User: What surface of the target does the binder cover?

Advisor: The target is a MaoC-like domain-containing protein from Gammaproteobacteria, and the surface in question is mostly loops, with short helical stretches and a little strand. The effects I describe come from structure prediction, so real binding may differ.

User: The target sequence is: MPFVPVAALKDYVGKDLGHSEWLTIDQERVDQFAECTGDHQFIHVDPEKAAKTPFGGTIAHGFLSLSLIPKLMEGLLVLPEGLKMAVNYGLDTVRFIQPVRVGSRVRLGLTLLDVNEKNPGQWLIKARATLEIEGQEKPAYIAETLSLCFV

The starting binder, a 69-residue minibinder, is: MKKRKKKKEKVWVDPDKEVLLEIMKEFFKEKLKNGMKKEELLEEAKEIFEEFGLDEEDFEKVVKEVLNQ

Is it true that the binder swaps F27I and E51M would leave binding unaffected?

Advisor: No, predicted binding drops. The swaps put a smaller, branched side chain in helix 1 and remove a charge from helix 2. Neither version has a reliable placement on the target, so contacts cannot explain the drop. The start remains the working design.

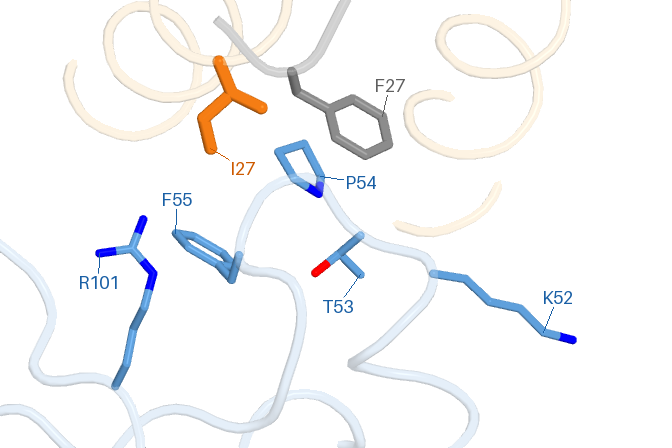
F27I near target K52, T53, P54 and F55, with the old side chain gray, the new one orange and target residues blue. In every panel, a dashed line is a polar contact in that particular model; only those that persist from model to model count as bonds in the text.

User: Would a P15M variant outcompete the working design?

Advisor: Yes, it is predicted to win by a wide margin. The binder now settles into a confident pose, with M15, in the loop before helix 1, lying against target F55 and P99. Methionine's flexible, nonpolar chain probably suits those rings, and removing proline may also free the loop to fit. P15M is carried forward.

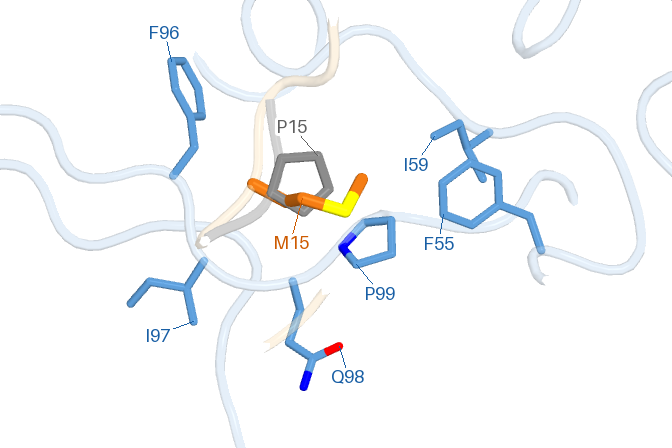
P15M with target F55, I59 and F96 through P99.

User: Evaluate I23V with F27Y against the working design.

Advisor: The pair is expected to underperform and is dropped. Both sit in helix 1. I23 touches target P54, F55 and P99, while the shorter valine misses P99. Y27 keeps phenylalanine's contacts with target T53 and P54 but adds a polar hydroxyl. Either swap could be responsible.

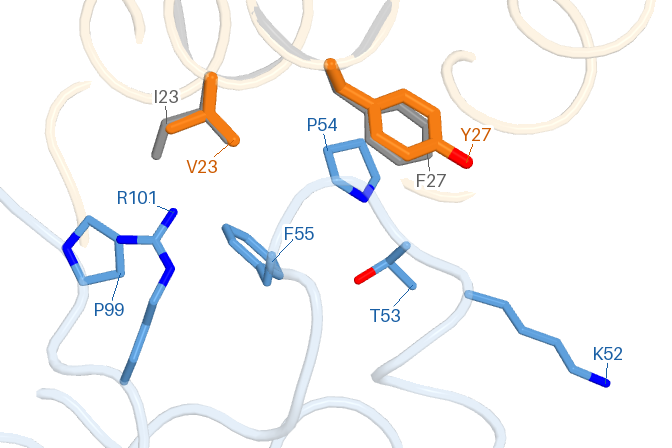
I23V and F27Y with target T53, P54, F55 and P99.

User: Give me a call on V19I: keep, cut or indifferent?

Advisor: Indifferent; predicted binding is flat. V19, in helix 1, rests on target I97 and Q98, and isoleucine also reaches target K138. That extra reach seems to add little, so valine stays.

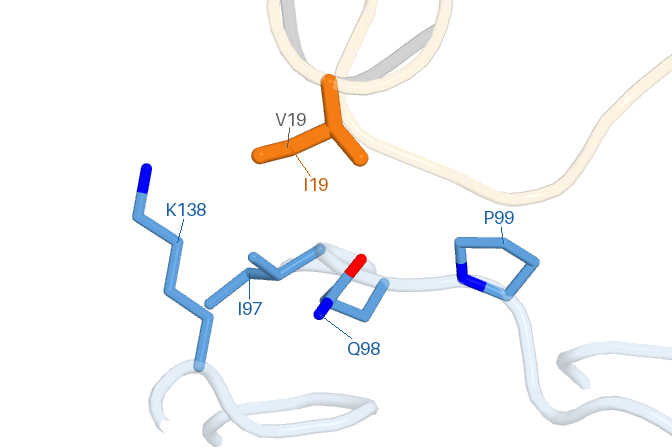
V19I with target I97, Q98, P99 and K138.

User: Does F27L hurt binding?

Advisor: Yes, in the model it does. Phenylalanine covers target T53 and P54, whereas leucine reaches only P54. Elsewhere, binder F52 gains contact with target P54, and binder E51 loses a salt bridge to target K49. The broad, flat ring probably covers this loop better, and F27 stays.

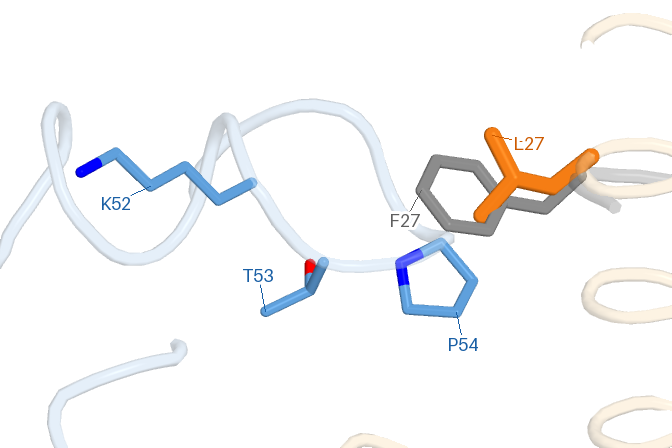
F27L with target K52, T53 and P54.

User: How do K10R, V11I and E44D alter recognition of the target?

Advisor: Predicted recognition is essentially unchanged, so none is adopted. In the binder's opening loop, either residue at 10 just grazes target Q41, and either at 11 lies against target F42 and I43. Position 44, in helix 2, makes no lasting contact. Binder E51 again loses its salt bridge to target K49, which suggests that link matters little.

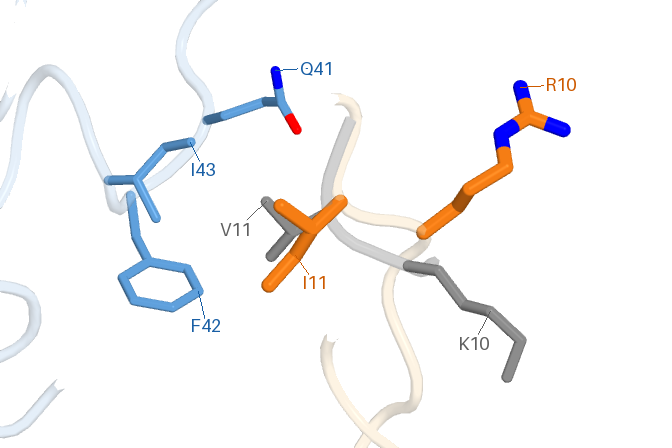
V11I and K10R with target Q41, F42 and I43.

User: Is it true that V11I, M24I and I48W would leave binding unaffected?

Advisor: No, predicted binding rises, and all three join the working design. I11 still meets target F42 and I43, and I24, in helix 1, still meets target P54. In helix 2, W48 spans target T53 and P54, where isoleucine touches only P54. Binder F52 also gains target P54, while binder E51 loses target F42 and K49. Fuller nonpolar cover around that proline is a plausible cause, but no single swap can be credited.

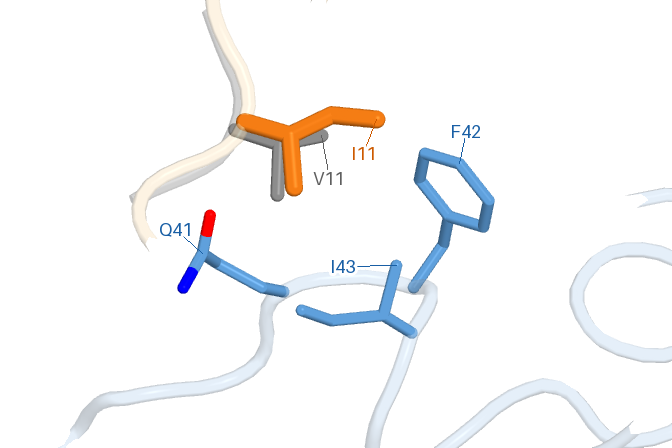
V11I with target Q41, F42 and I43.

User: With those in place, would F27L outcompete the working design?

Advisor: No, it is predicted to lose heavily. Leucine again keeps target P54 and gives up T53. Binder W48 picks up target K52, which apparently does not compensate. With F27L costly in two backgrounds, the ring looks important, and it stays.

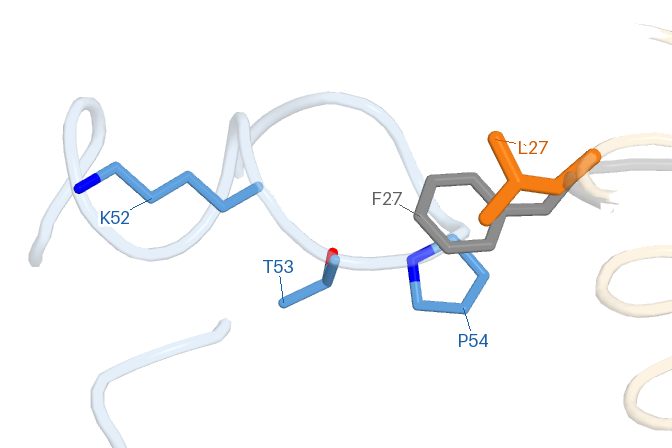
F27L beside target K52, T53 and P54.

User: Evaluate K2R, F59L and N68A against the working design.

Advisor: The variant is expected to match it, and the swaps are left out. Binder position 2 is in the opening loop, and 59 and 68 are in helix 3. None has a lasting target contact before or after, which fits the flat result.

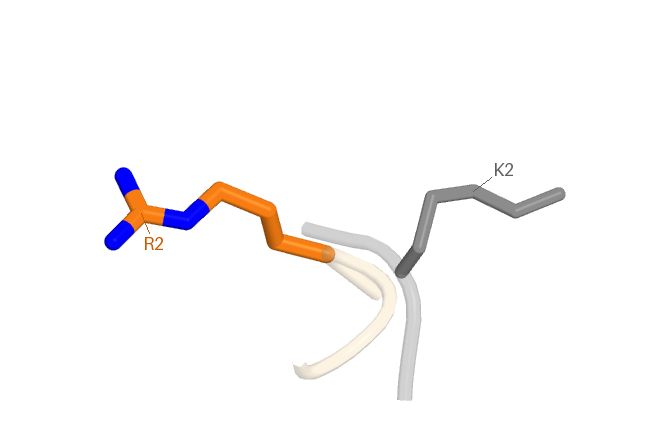
K2R, with the old binder laid onto the new pose and no target residue close enough to draw.

User: Keep, cut or indifferent on W12H with N68A?

Advisor: Keep both; predicted binding improves. Loop position 12 hydrogen-bonds to target Q41 through its backbone with either side chain, and 68 stays off the target, so the contacts do not explain the gain. N68A was part of the previous flat step, which points toward the smaller, more polar histidine without isolating it.

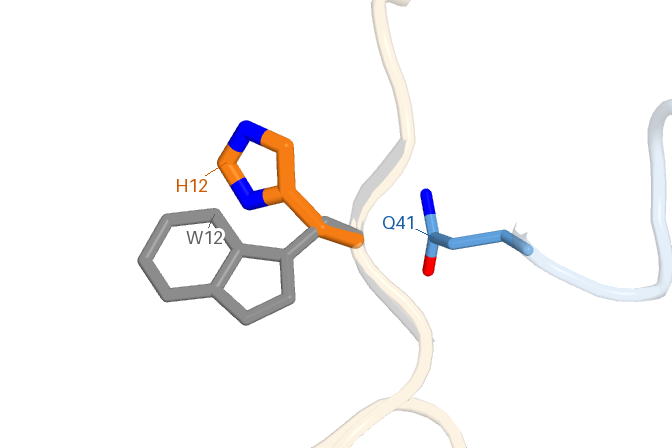
W12H with target Q41.

User: Does D14E hurt binding?

Advisor: No, modelled binding is essentially unchanged. In the loop, D14 hydrogen-bonds to the backbone of target G62 and sits against G62 and F96. The longer glutamate keeps all that and adds target F63, to no evident benefit. D14 stays.

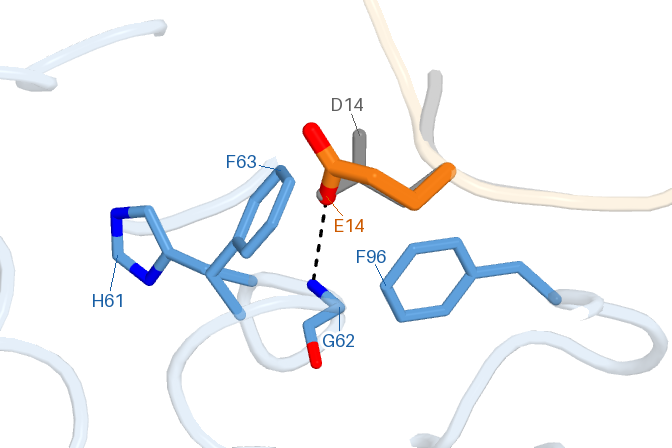
D14E with target H61, G62, F63 and F96.

User: How do D14N, E18D and V19I alter recognition?

Advisor: Predicted recognition holds level, and the working design stands. Neutral N14 loses the hydrogen bond to target G62 but touches G62, F63 and F96. Position 18, in helix 1, stays clear of the target, and I19 meets target I97 and Q98 as valine does. The hydrogen bond may be dispensable, or offset by the added contact.

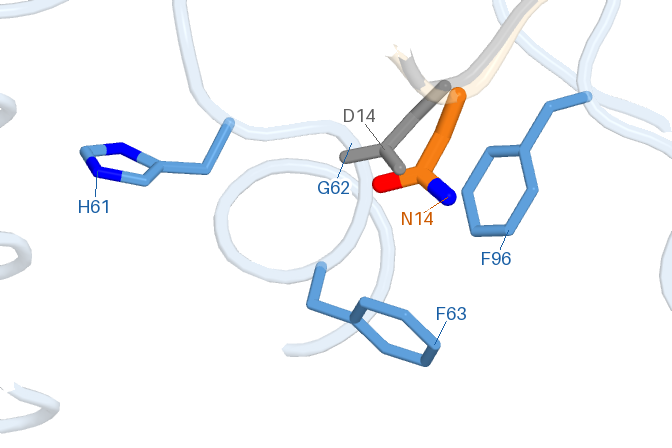
D14N with target G62, F63 and F96.

User: Is it true that K3P, D14N and E51M would leave binding unaffected?

Advisor: Yes, essentially unaffected in the prediction, so none is kept. Loop position 3 makes no lasting contact either way, and N14 again trades the target G62 hydrogen bond for contact with F63. M51 reaches target F42, which E51 currently does not. Binder E9 also gains target F42 and a salt bridge to target K49. Once again, extra contacts need not mean a better design.

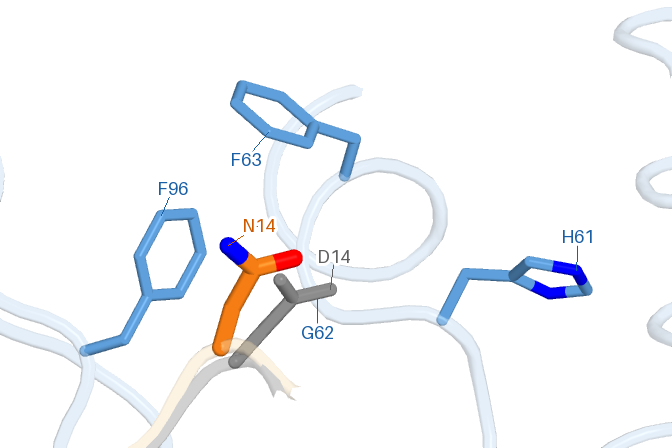
D14N beside target H61, G62, F63 and F96.

User: Would D14N with V19I outcompete the working design?

Advisor: Plausibly not; they look evenly matched in the model. N14 makes the same trade as before, I19 keeps target I97 and Q98, and binder D16 gains a salt bridge to target R95. Both swapped positions seem tolerant of close relatives, and the working design stands.

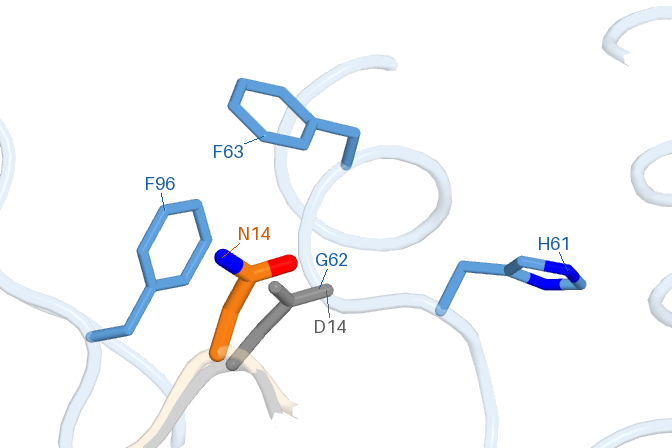
D14N near target G62, F63 and F96.

User: Evaluate I11V, M15Y and I24K against the working design.

Advisor: The variant is expected to underperform badly and is discarded. The confident pose disappears, and with it I11 on target F42 and I43, M15 on target F55 and P99, and I24 on target P54. Valine at 11 was compatible with a pose earlier, so suspicion falls on the bulky, stiff tyrosine or on a charged lysine at a nonpolar contact. This step cannot separate them.

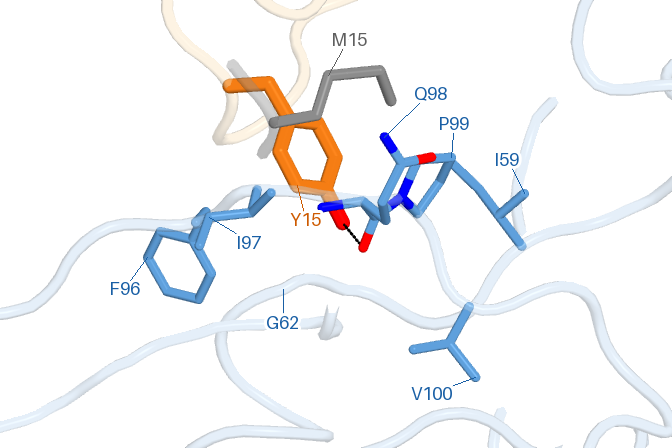
M15Y with target I59, G62 and F96 through V100.

User: What is your call on L20A, I24T and F27W: keep, cut or indifferent?

Advisor: Cut; predicted binding worsens sharply. Along helix 1, A20 loses leucine's contact with target F55, and T24 only brushes target P54. W27 keeps target T53 and P54 and adds K52. Binder V13, D14 and W48 gain target I59, F63 and F55 respectively, while binder I11 loses target I43 and binder F52 loses target P54. Shrinking two nonpolar side chains probably loosens the fit, though the larger ring may contribute.

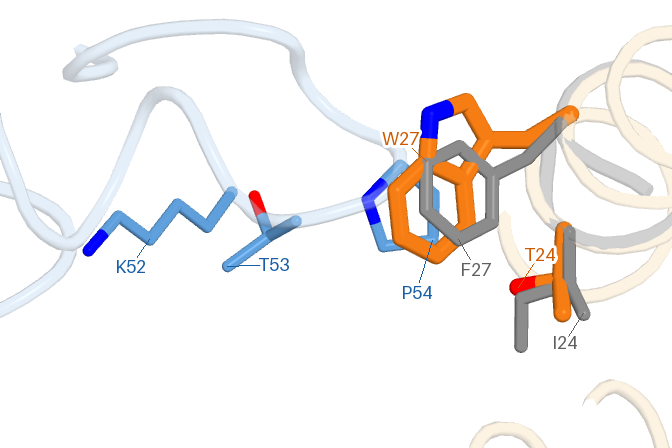
F27W and I24T with target K52, T53 and P54.

User: Do K10E, D16S and L20I hurt binding?

Advisor: Yes, predicted binding falls a long way, and they are rejected. E10 skims target Q41 just as lysine does. D16, in the loop, rests on target I97 and makes backbone-to-backbone hydrogen bonds with target F96 and I97; S16 loses these and only brushes F96. I20 loses target F55, perhaps because it branches closer to the backbone than leucine. Binder D14 gains contact and a hydrogen bond with target F63, but binder V19 loses target Q98 and binder F52 loses target P54. Positions 16 and 20 are the likelier causes, though neither is isolated.

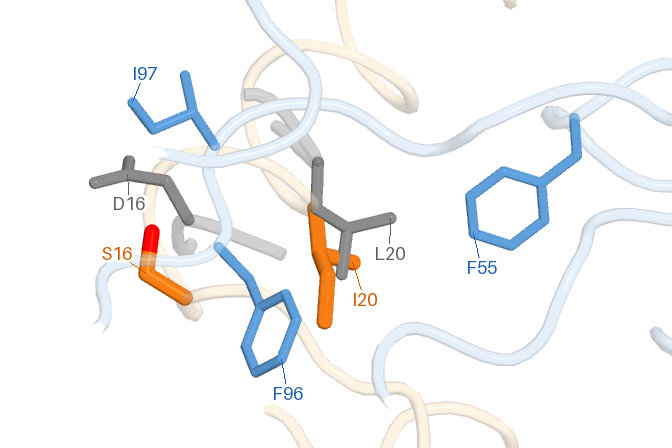
D16S and L20I with target F55, F96 and I97.

User: Which design comes out best overall?

Advisor: The one carrying V11I, W12H, P15M, M24I, I48W and N68A. It has a confident modelled interface and is predicted to bind far better than the start.

Its sequence is: MKKRKKKKEKIHVDMDKEVLLEIIKEFFKEKLKNGMKKEELLEEAKEWFEEFGLDEEDFEKVVKEVLAQ

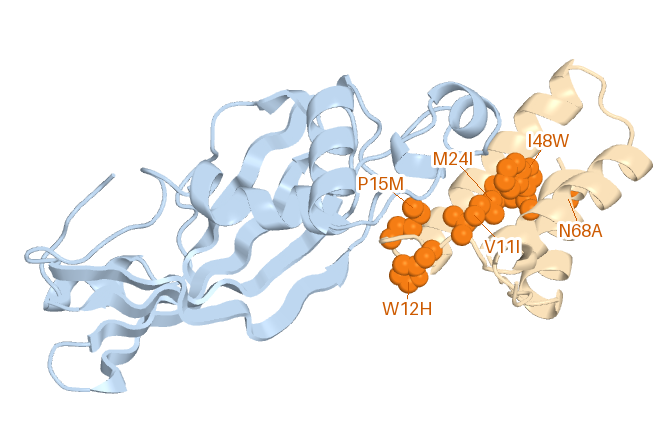
The whole final complex, with the target pale blue, the binder pale orange and side chains that differ from the start as orange spheres.

User: So what does this target want from a binder?

Advisor: The predictions favor nonpolar cover over target T53, P54, F55 and P99. Binder M15 bridges target F55 and P99, and it is the one swap that brings a large gain alone. Binder F27 and W48 lay aromatic rings on target T53 and P54, while binder V13, L20, I23, I24 and F52 fill in around target P54 and F55.

Beside that patch, they favor a loop held by backbone hydrogen bonds, from binder H12 to target Q41 and from binder D16 to target F96 and I97. Valine or isoleucine suits binder 11, against target F42 and I43, and binder 19, against target I97 and Q98. Aspartate, glutamate or asparagine serves at binder 14, and added salt bridges bring no clear gain.

On the binder, the predictions argue most clearly against proline at 15 and leucine at 27. With less certainty, since the swaps come in groups, they disfavor tyrosine at 15, serine at 16, alanine or isoleucine at 20, valine at 23, polar or charged residues at 24, and any other tested replacement for F27.